# Substitutions in a helical minibinder for a clostridial NUDIX hydrolase

The starting design is a minibinder of two helices joined by a loop, set against a NUDIX hydrolase from Clostridia. All structures and binding effects here are computed, and none has been measured.

Target sequence: MDILQSVQEYQPYNKEEVKEKQIILDMLAQNKEMILFRDSHLAHATATAMVFNEKKDKVLMIKHNIFDTWACVGGHADGEKDLLFVAKKELQEETGVCDATPISHEILSLDILLVAGHYKRGEFVPNHLHINATFGFIAKESVKLRIKEDENSDVAWIPLEEISARCKEEEFVKVYKKIIKKII

Starting binder: SKKKEKIRKEIFKLERKFQKKFKKEFEKYAGKLNDPKVLKKLEEIVKKLNAEYLKLYDKLTKKLT

The predicted pose of the binder on its target:
Amino acid sequence: MDILQSVQEYQPYNKEEVKEKQIILDMLAQNKEMILFRDSHLAHATATAMVFNEKKDKVLMIKHNIFDTWACVGGHADGEKDLLFVAKKELQEETGVCDATPISHEILSLDILLVAGHYKRGEFVPNHLHINATFGFIAKESVKLRIKEDENSDVAWIPLEEISARCKEEEFVKVYKKIIKKII
Amino acid sequence: SKKKEKIRKEIFKLERKFQKKFKKEFEKYAGKLNDPKVLKKLEEIVKKLNAEYLKLYDKLTKKLT
Repeated sequence: MDILQSVQEYQPYNKEEVKEKQIILDMLAQNKEMILFRDSHLAHATATAMVFNEKKDKVLMIKHNIFDTWACVGGHADGEKDLLFVAKKELQEETGVCDATPISHEILSLDILLVAGHYKRGEFVPNHLHINATFGFIAKESVKLRIKEDENSDVAWIPLEEISARCKEEEFVKVYKKIIKKII
Repeated sequence: SKKKEKIRKEIFKLERKFQKKFKKEFEKYAGKLNDPKVLKKLEEIVKKLNAEYLKLYDKLTKKLT
């Protein structure tokens, strides 16, 4: 499903999200290709995979090497129009999970997230936005996990009640809690 | 070290300060982004904010070396 259709079909969670959805639609209408690639000075498209175990009492998370924080798997679209495909691809690449089942083909949470300006490999990356689409998945806890060691130090099933203690990124904790409330 | 931890806290405060500035500018133009001239104006504002941020960010990160 193309990013425009996915965003159009997203049901805003609250009044703030109604405004944010319109901002996202307006930006995509003018700069879709630049946003899908990392060429926009304002915003880049990203996708996140939030993977629940079958009991829905744990979420699969990775621990970043450099940032020393736990997060759900995600990444930039890099030209891919189907953000669900991006979420599945990043999930497989970073954890080895290839048989997770989407809860639906729809976006569970659509968010505008600010990326603080920082240096990456000696180059300054300015402050910009991520237009982030989070998709939900279910996988068996018994699936074989693989650490992508050049990026991550750990991959683990994290109990829902531990997410706030494990994830240092407050804006993502809000996203995870919103999705948990929607599903459970 | 304690000194590096203090500098990292100052960097975090700088990040939050500019998050508020970015959010304020986006909210000001949020209903008008379908106009390419308004979007271009917002891009120029963001470039200016990033130039200000970079100057302050560099001063703080140099203290970590």

The binder's first helix lays Gln19, Phe22 and Phe26 across target strand residues Leu114 and Leu129, while its loop meets a target helix at Ile23 and Gln30. The second helix runs from the target's His41 and Leu42, past Asn127, to Tyr119 and Phe124.

## Trial 1: F22V, E43L, D58L

Carrying F22V, E43L and D58L, the binder is predicted to bind far worse than the starting design. The original side chains meet the target's Leu114 and Asn127, Leu42, and Tyr119, respectively. The variant cannot be placed reliably, and no single substitution can be blamed.

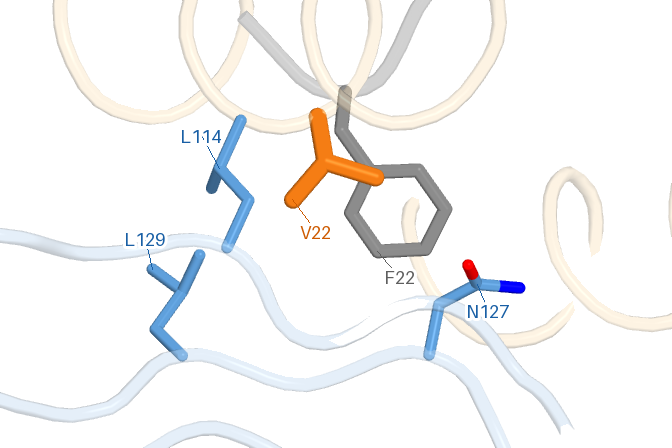
F22V beside target Leu114, Asn127 and Leu129, with the old side chain gray, the new one orange and target residues blue. Throughout, dashed lines are the polar contacts of just the one model drawn; the discussion ignores those that don't recur across predictions.

## Trial 2: Q19M

If Q19M is made, the binder is expected to bind about equally well. Methionine keeps the first helix's contact with target Leu114 and adds Ala116. The greasier side chain seems tolerated without being useful, and the starting design remains the current lead.

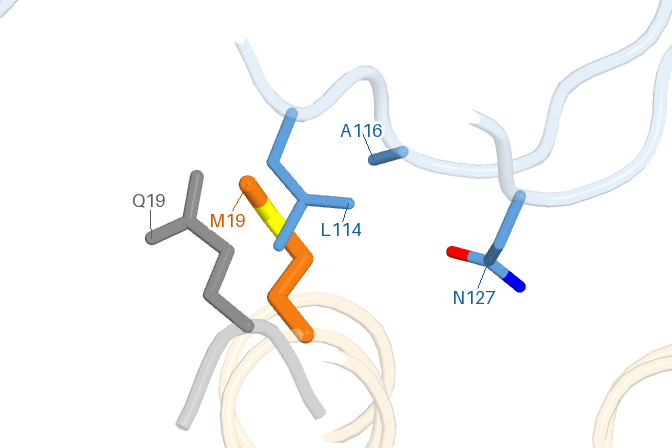
Q19M with target Leu114, Ala116 and Asn127.

## Trial 3: V46Q

On this prediction, V46Q would weaken binding. Valine, in the second helix, rests against target Leu42. Glutamine keeps that contact, reaches Pro126 and hydrogen-bonds to the target backbone at His41 and Asn127, but the binder's Phe22 loses Leu114 and Asn127. The new bonds probably fail to repay the lost packing and the cost of burying an amide.

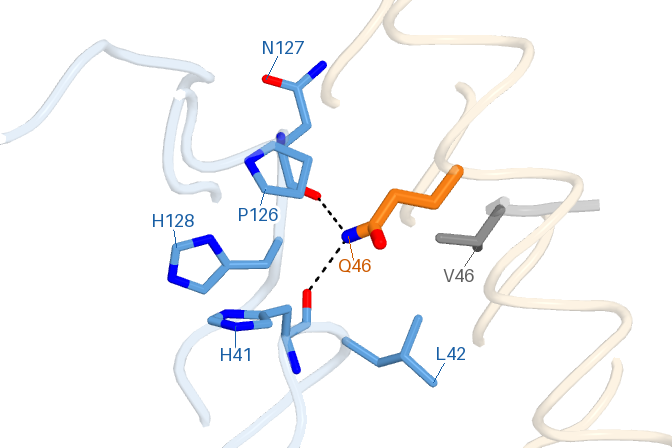
V46Q with target His41, Leu42, Pro126 and Asn127.

## Trial 4: Y57Q

Predicted affinity for the Y57Q variant falls sharply. The second-helix tyrosine spans the target's His118, Tyr119 and Phe124, whereas glutamine reaches only Tyr119, albeit with a hydrogen bond. The binder's Tyr53 also loses its bond to the backbone of target Gly117, suggesting that the ring steadies this end of the starting design.

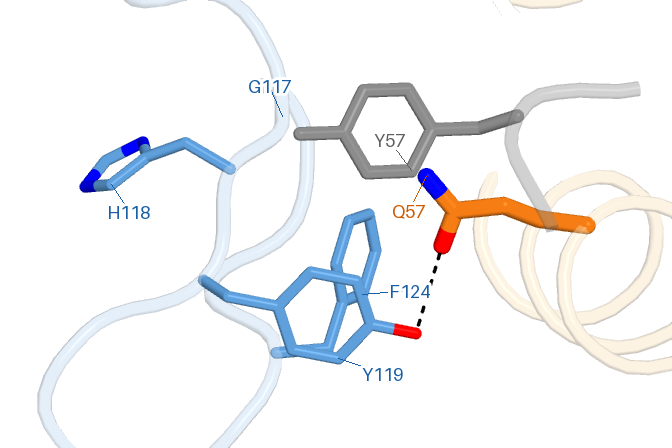
Y57Q with target His118, Tyr119 and Phe124.

## Trial 5: F22W

In terms of predicted binding, F22W is a step backward from the current lead. Tryptophan extends this first-helix position from target Leu114 and Asn127 to Leu42, His128 and Leu129. However, the binder's Asn50 loses a hydrogen bond to Asn127, so the larger ring may crowd its neighbors.

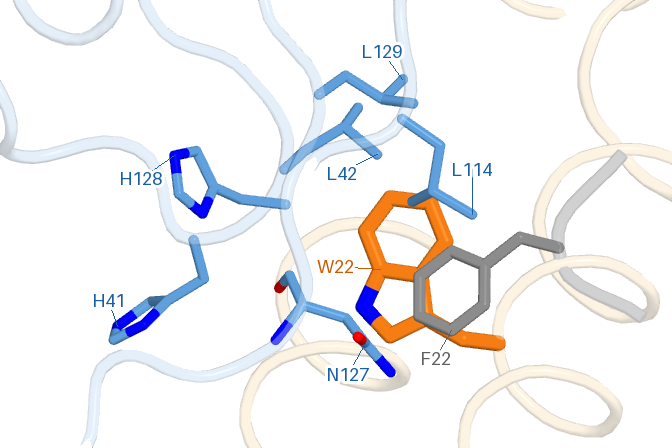
F22W with target Leu42, Leu114, Asn127, His128 and Leu129.

## Trial 6: Y57D

With Y57D applied, modelled binding is greatly reduced. Aspartate keeps none of tyrosine's contacts with target His118, Tyr119 and Phe124, and the binder's Tyr53 again loses its bond to Gly117. This short, charged side chain apparently cannot reach the aromatic patch.

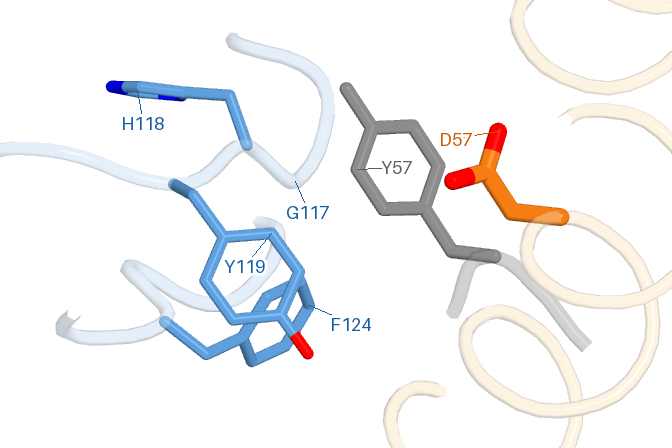
Y57D with target His118, Tyr119 and Phe124.

## Trial 7: Y53Q

Carrying Y53Q, the binder is predicted to bind better, and this variant becomes the current lead. Like the tyrosine it replaces in the second helix, glutamine touches target Phe124 and hydrogen-bonds to the Gly117 backbone. It also turns a simple contact with Asn127 into a hydrogen bond, so a slimmer amide plausibly suits this polar spot.

The shift in pose may contribute too. The binder's Glu15 moves from target Ala116 to His118, and among the target's aromatics its Tyr57 now touches only Tyr119.

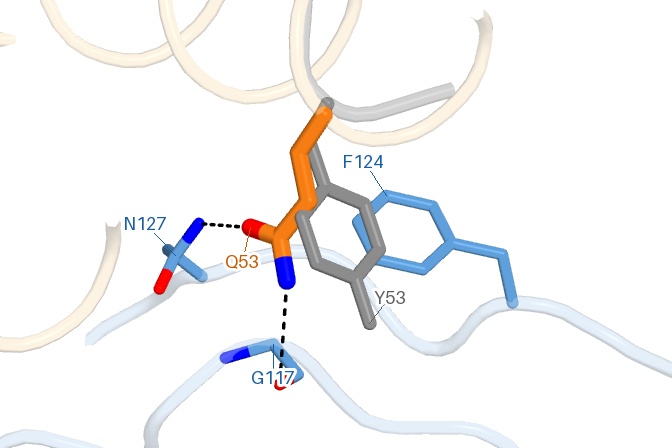
Y53Q with target Gly117, Phe124 and Asn127, the old binder laid onto the new pose.

## Trial 8: L39F

If L39F is made, predicted binding stays about level with the current lead. Early in the second helix, leucine touches target Met27, and phenylalanine adds Gln30, Asn31 and Leu42. Losses elsewhere, including the hydrogen bond from binder Asn34 to target Asp26, may offset the wider coverage. Leucine stays.

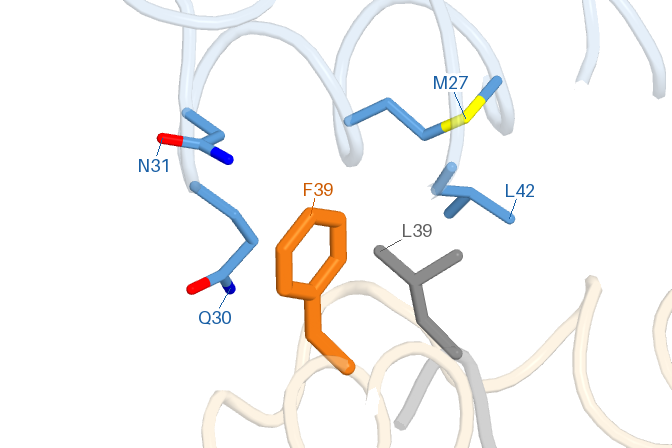
L39F with target Met27, Gln30, Asn31 and Leu42.

## Trial 9: E43L, Q53R, Y57W

On this prediction, E43L, Q53R and Y57W together would make binding weaker. The binder adopts a different pose, though position 43 still meets target Leu42. Arginine gives up glutamine's bond to target Gly117, instead touching Leu114 and bonding to the Asn127 backbone. Tryptophan leaves target Tyr119 for Phe124, Val125 and Pro126. The larger side chains may not fit the earlier arrangement, but their effects cannot be separated.

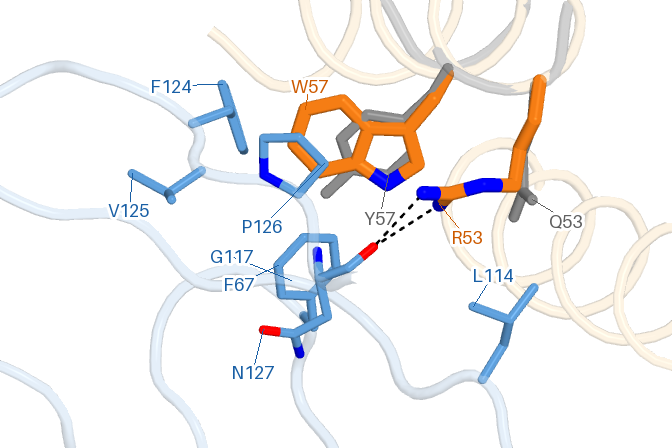
Q53R and Y57W with target Leu114, Gly117, Phe124, Pro126 and Asn127, the old binder laid onto the new pose.

## Trial 10: F18Y, F26L, N50M

Predicted affinity for the F18Y, F26L and N50M variant drops steeply. Position 18 only grazes the target with either ring. Leucine at 26 keeps target Ile112 and gains Ile23, but loses Leu114 and Leu129. Methionine at 50 stays beside target Asn127 but cannot make asparagine's hydrogen bonds to its side chain and backbone. The pose shifts, and either loss could be responsible.

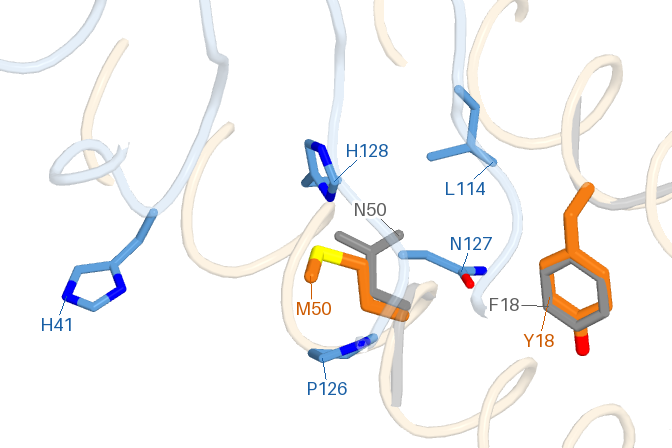
N50M and F18Y with target Leu114, Pro126, Asn127 and His128, the old binder laid onto the new pose.

## Trial 11: E15A, L33S, N34W

In terms of predicted binding, the combination of E15A, L33S and N34W is a setback. Alanine loses glutamate's contact with target His118 and its bond to the Tyr119 backbone. In the binder's loop, position 33 makes only glancing contact before and after. Tryptophan at 34 adds target Met27 and Leu129 but forfeits asparagine's side-chain bond to Asp26. The binder's Gln53 also loses its bond to Gly117, so lost polar contacts may outweigh the added bulk.

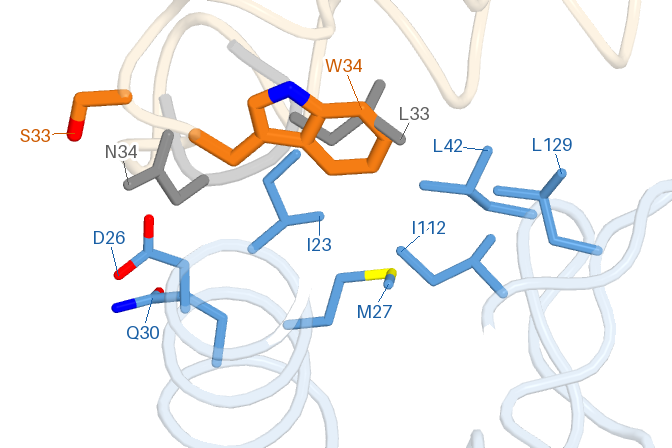
N34W and L33S with target Ile23, Asp26, Met27 and Leu129.

## Trial 12: E15L

With E15L applied, predicted binding is roughly maintained. Leucine trades glutamate's contacts with target His118 and the Tyr119 backbone for nonpolar contact with Phe124. Glutamate's hydrogen bond therefore looks replaceable, though the current lead keeps it.

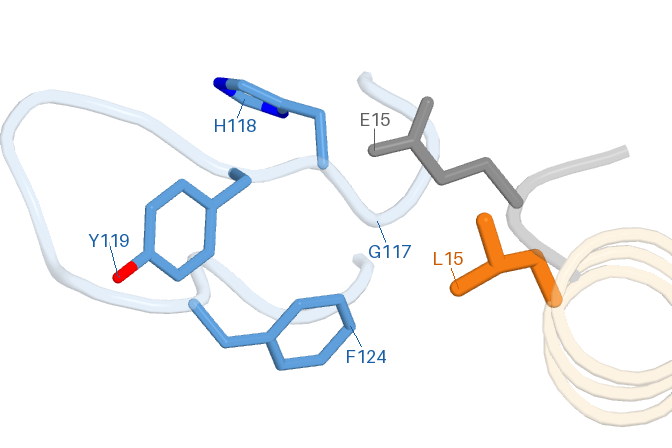
E15L with target His118, Tyr119 and Phe124.

## Trial 13: L39K, L42I, E43N

Carrying L39K, L42I and E43N, the binder is expected to bind far worse. In the current lead, Leu39 meets target Met27, while the binder's Leu42 and Glu43 both meet the target's own Leu42. No dependable pose emerges for the variant. A charge beside this nonpolar patch, or a beta-branched residue in the helix, could be responsible, but neither is tested alone.

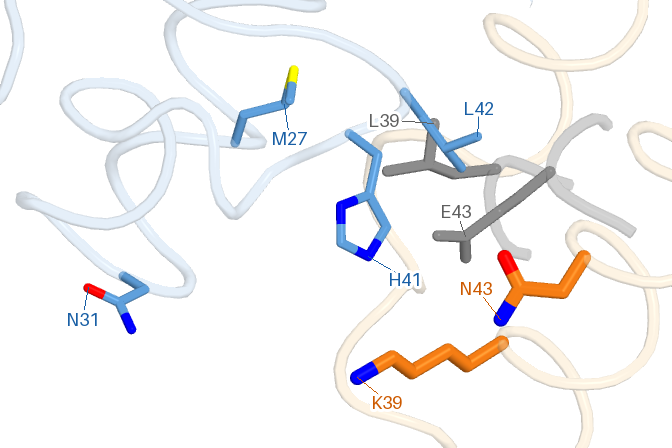
E43N and L39K with target Met27, Asn31, His41 and Leu42.

## Trial 14: F22M

If F22M is made, the binder is predicted to bind less well. Phenylalanine in the current lead covers target Leu114, Asn127, His128 and Leu129, while methionine keeps only Leu114 and Asn127. Since tryptophan also fared worse, the site seems to favor phenylalanine's particular size and shape.

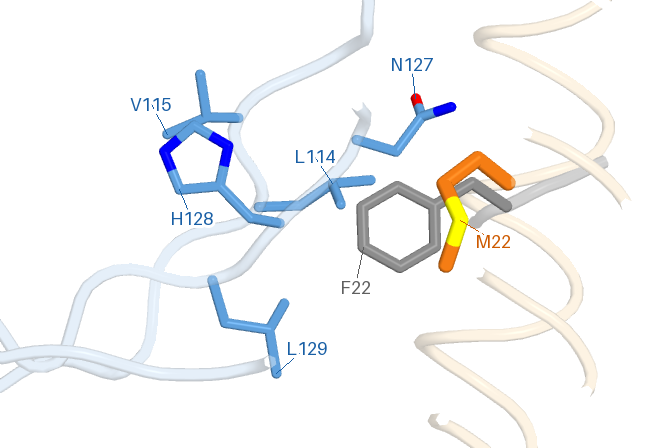
F22M with target Leu114, Asn127, His128 and Leu129.

## Trial 15: K47I, L54K, Y57E

On this prediction, K47I, L54K and Y57E together would strengthen binding, and the variant becomes the current lead. All lie in the second helix. Isoleucine settles against target His41, where lysine had no lasting contact. Lys54 keeps leucine's contact with target Phe124, and Glu57 keeps tyrosine's with Tyr119, probably through their aliphatic stems.

The His41 contact is a plausible source of the gain, but no substitution is isolated. Losing Tyr57 may cost less than in trials 4 and 6 because, after Y53Q, its ring already covered less of the target.

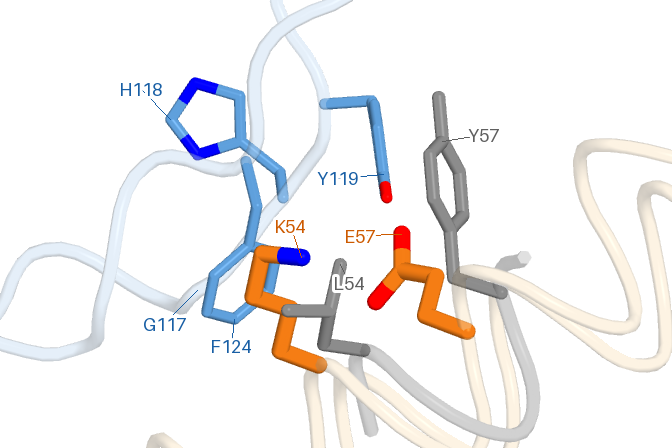
Y57E and L54K with target His118, Tyr119 and Phe124.

## Trial 16: F22H, A30Q, E57K

Predicted affinity for the F22H, A30Q and E57K variant goes down greatly. The substitutions put a polar ring at the position facing target Leu114 and Leu129, enlarge the alanine against Ile23, and reverse the charge beside Tyr119. The model finds no trustworthy placement. Phe22's earlier sensitivity makes F22H a suspect, without clearing the others.

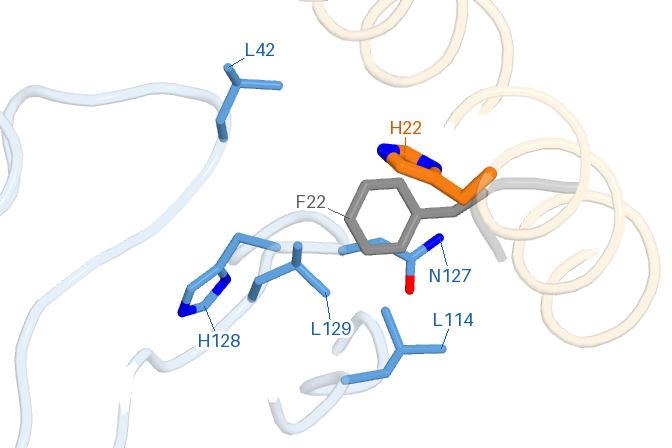
F22H with target Leu42, Leu114, Asn127, His128 and Leu129.

## The final design and what the target wants

The best design overall comes from trial 15 and carries K47I, Y53Q, L54K and Y57E. It is predicted to bind better than the starting design, with a confidently modelled interface.

Final binder: SKKKEKIRKEIFKLERKFQKKFKKEFEKYAGKLNDPKVLKKLEEIVIKLNAEQKKLEDKLTKKLT

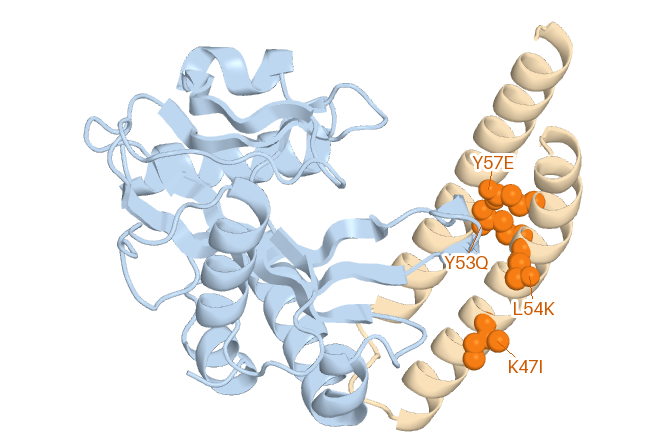
The whole final complex, with the target pale blue, the binder pale orange and side chains that differ from the start as orange spheres.

The predictions favor a nonpolar center with well-placed amides beside it. Binder Phe22 covers the target's Leu42, Leu114 and Leu129, and both single replacements fare worse. Phe26 extends that surface to target Ile23 and Ile112. Binder Asn50 and Gln53 hydrogen-bond to target Asn127, with Gln53 also holding the Gly117 backbone. The support for Gln53 is direct, whereas Phe26 and Asn50 are changed only in combination.

Along the binder's second helix, the predictions favor nonpolar side chains at 39, 42 and 46, facing the target around Met27 and Leu42. Ile47 against target His41, Lys54 against Phe124 and Glu57 against Tyr119 are favored as a set, in the presence of Gln53. Binder positions 15, 19 and 39 accept the nonpolar replacements tried singly, without clear gain.

The predictions argue against resizing Phe22, placing glutamine at 46, or replacing Tyr57 with glutamine or aspartate while Tyr53 remains. They also discourage adding contacts at the expense of the existing packing and hydrogen bonds around the target's Leu114, Gly117 and Asn127.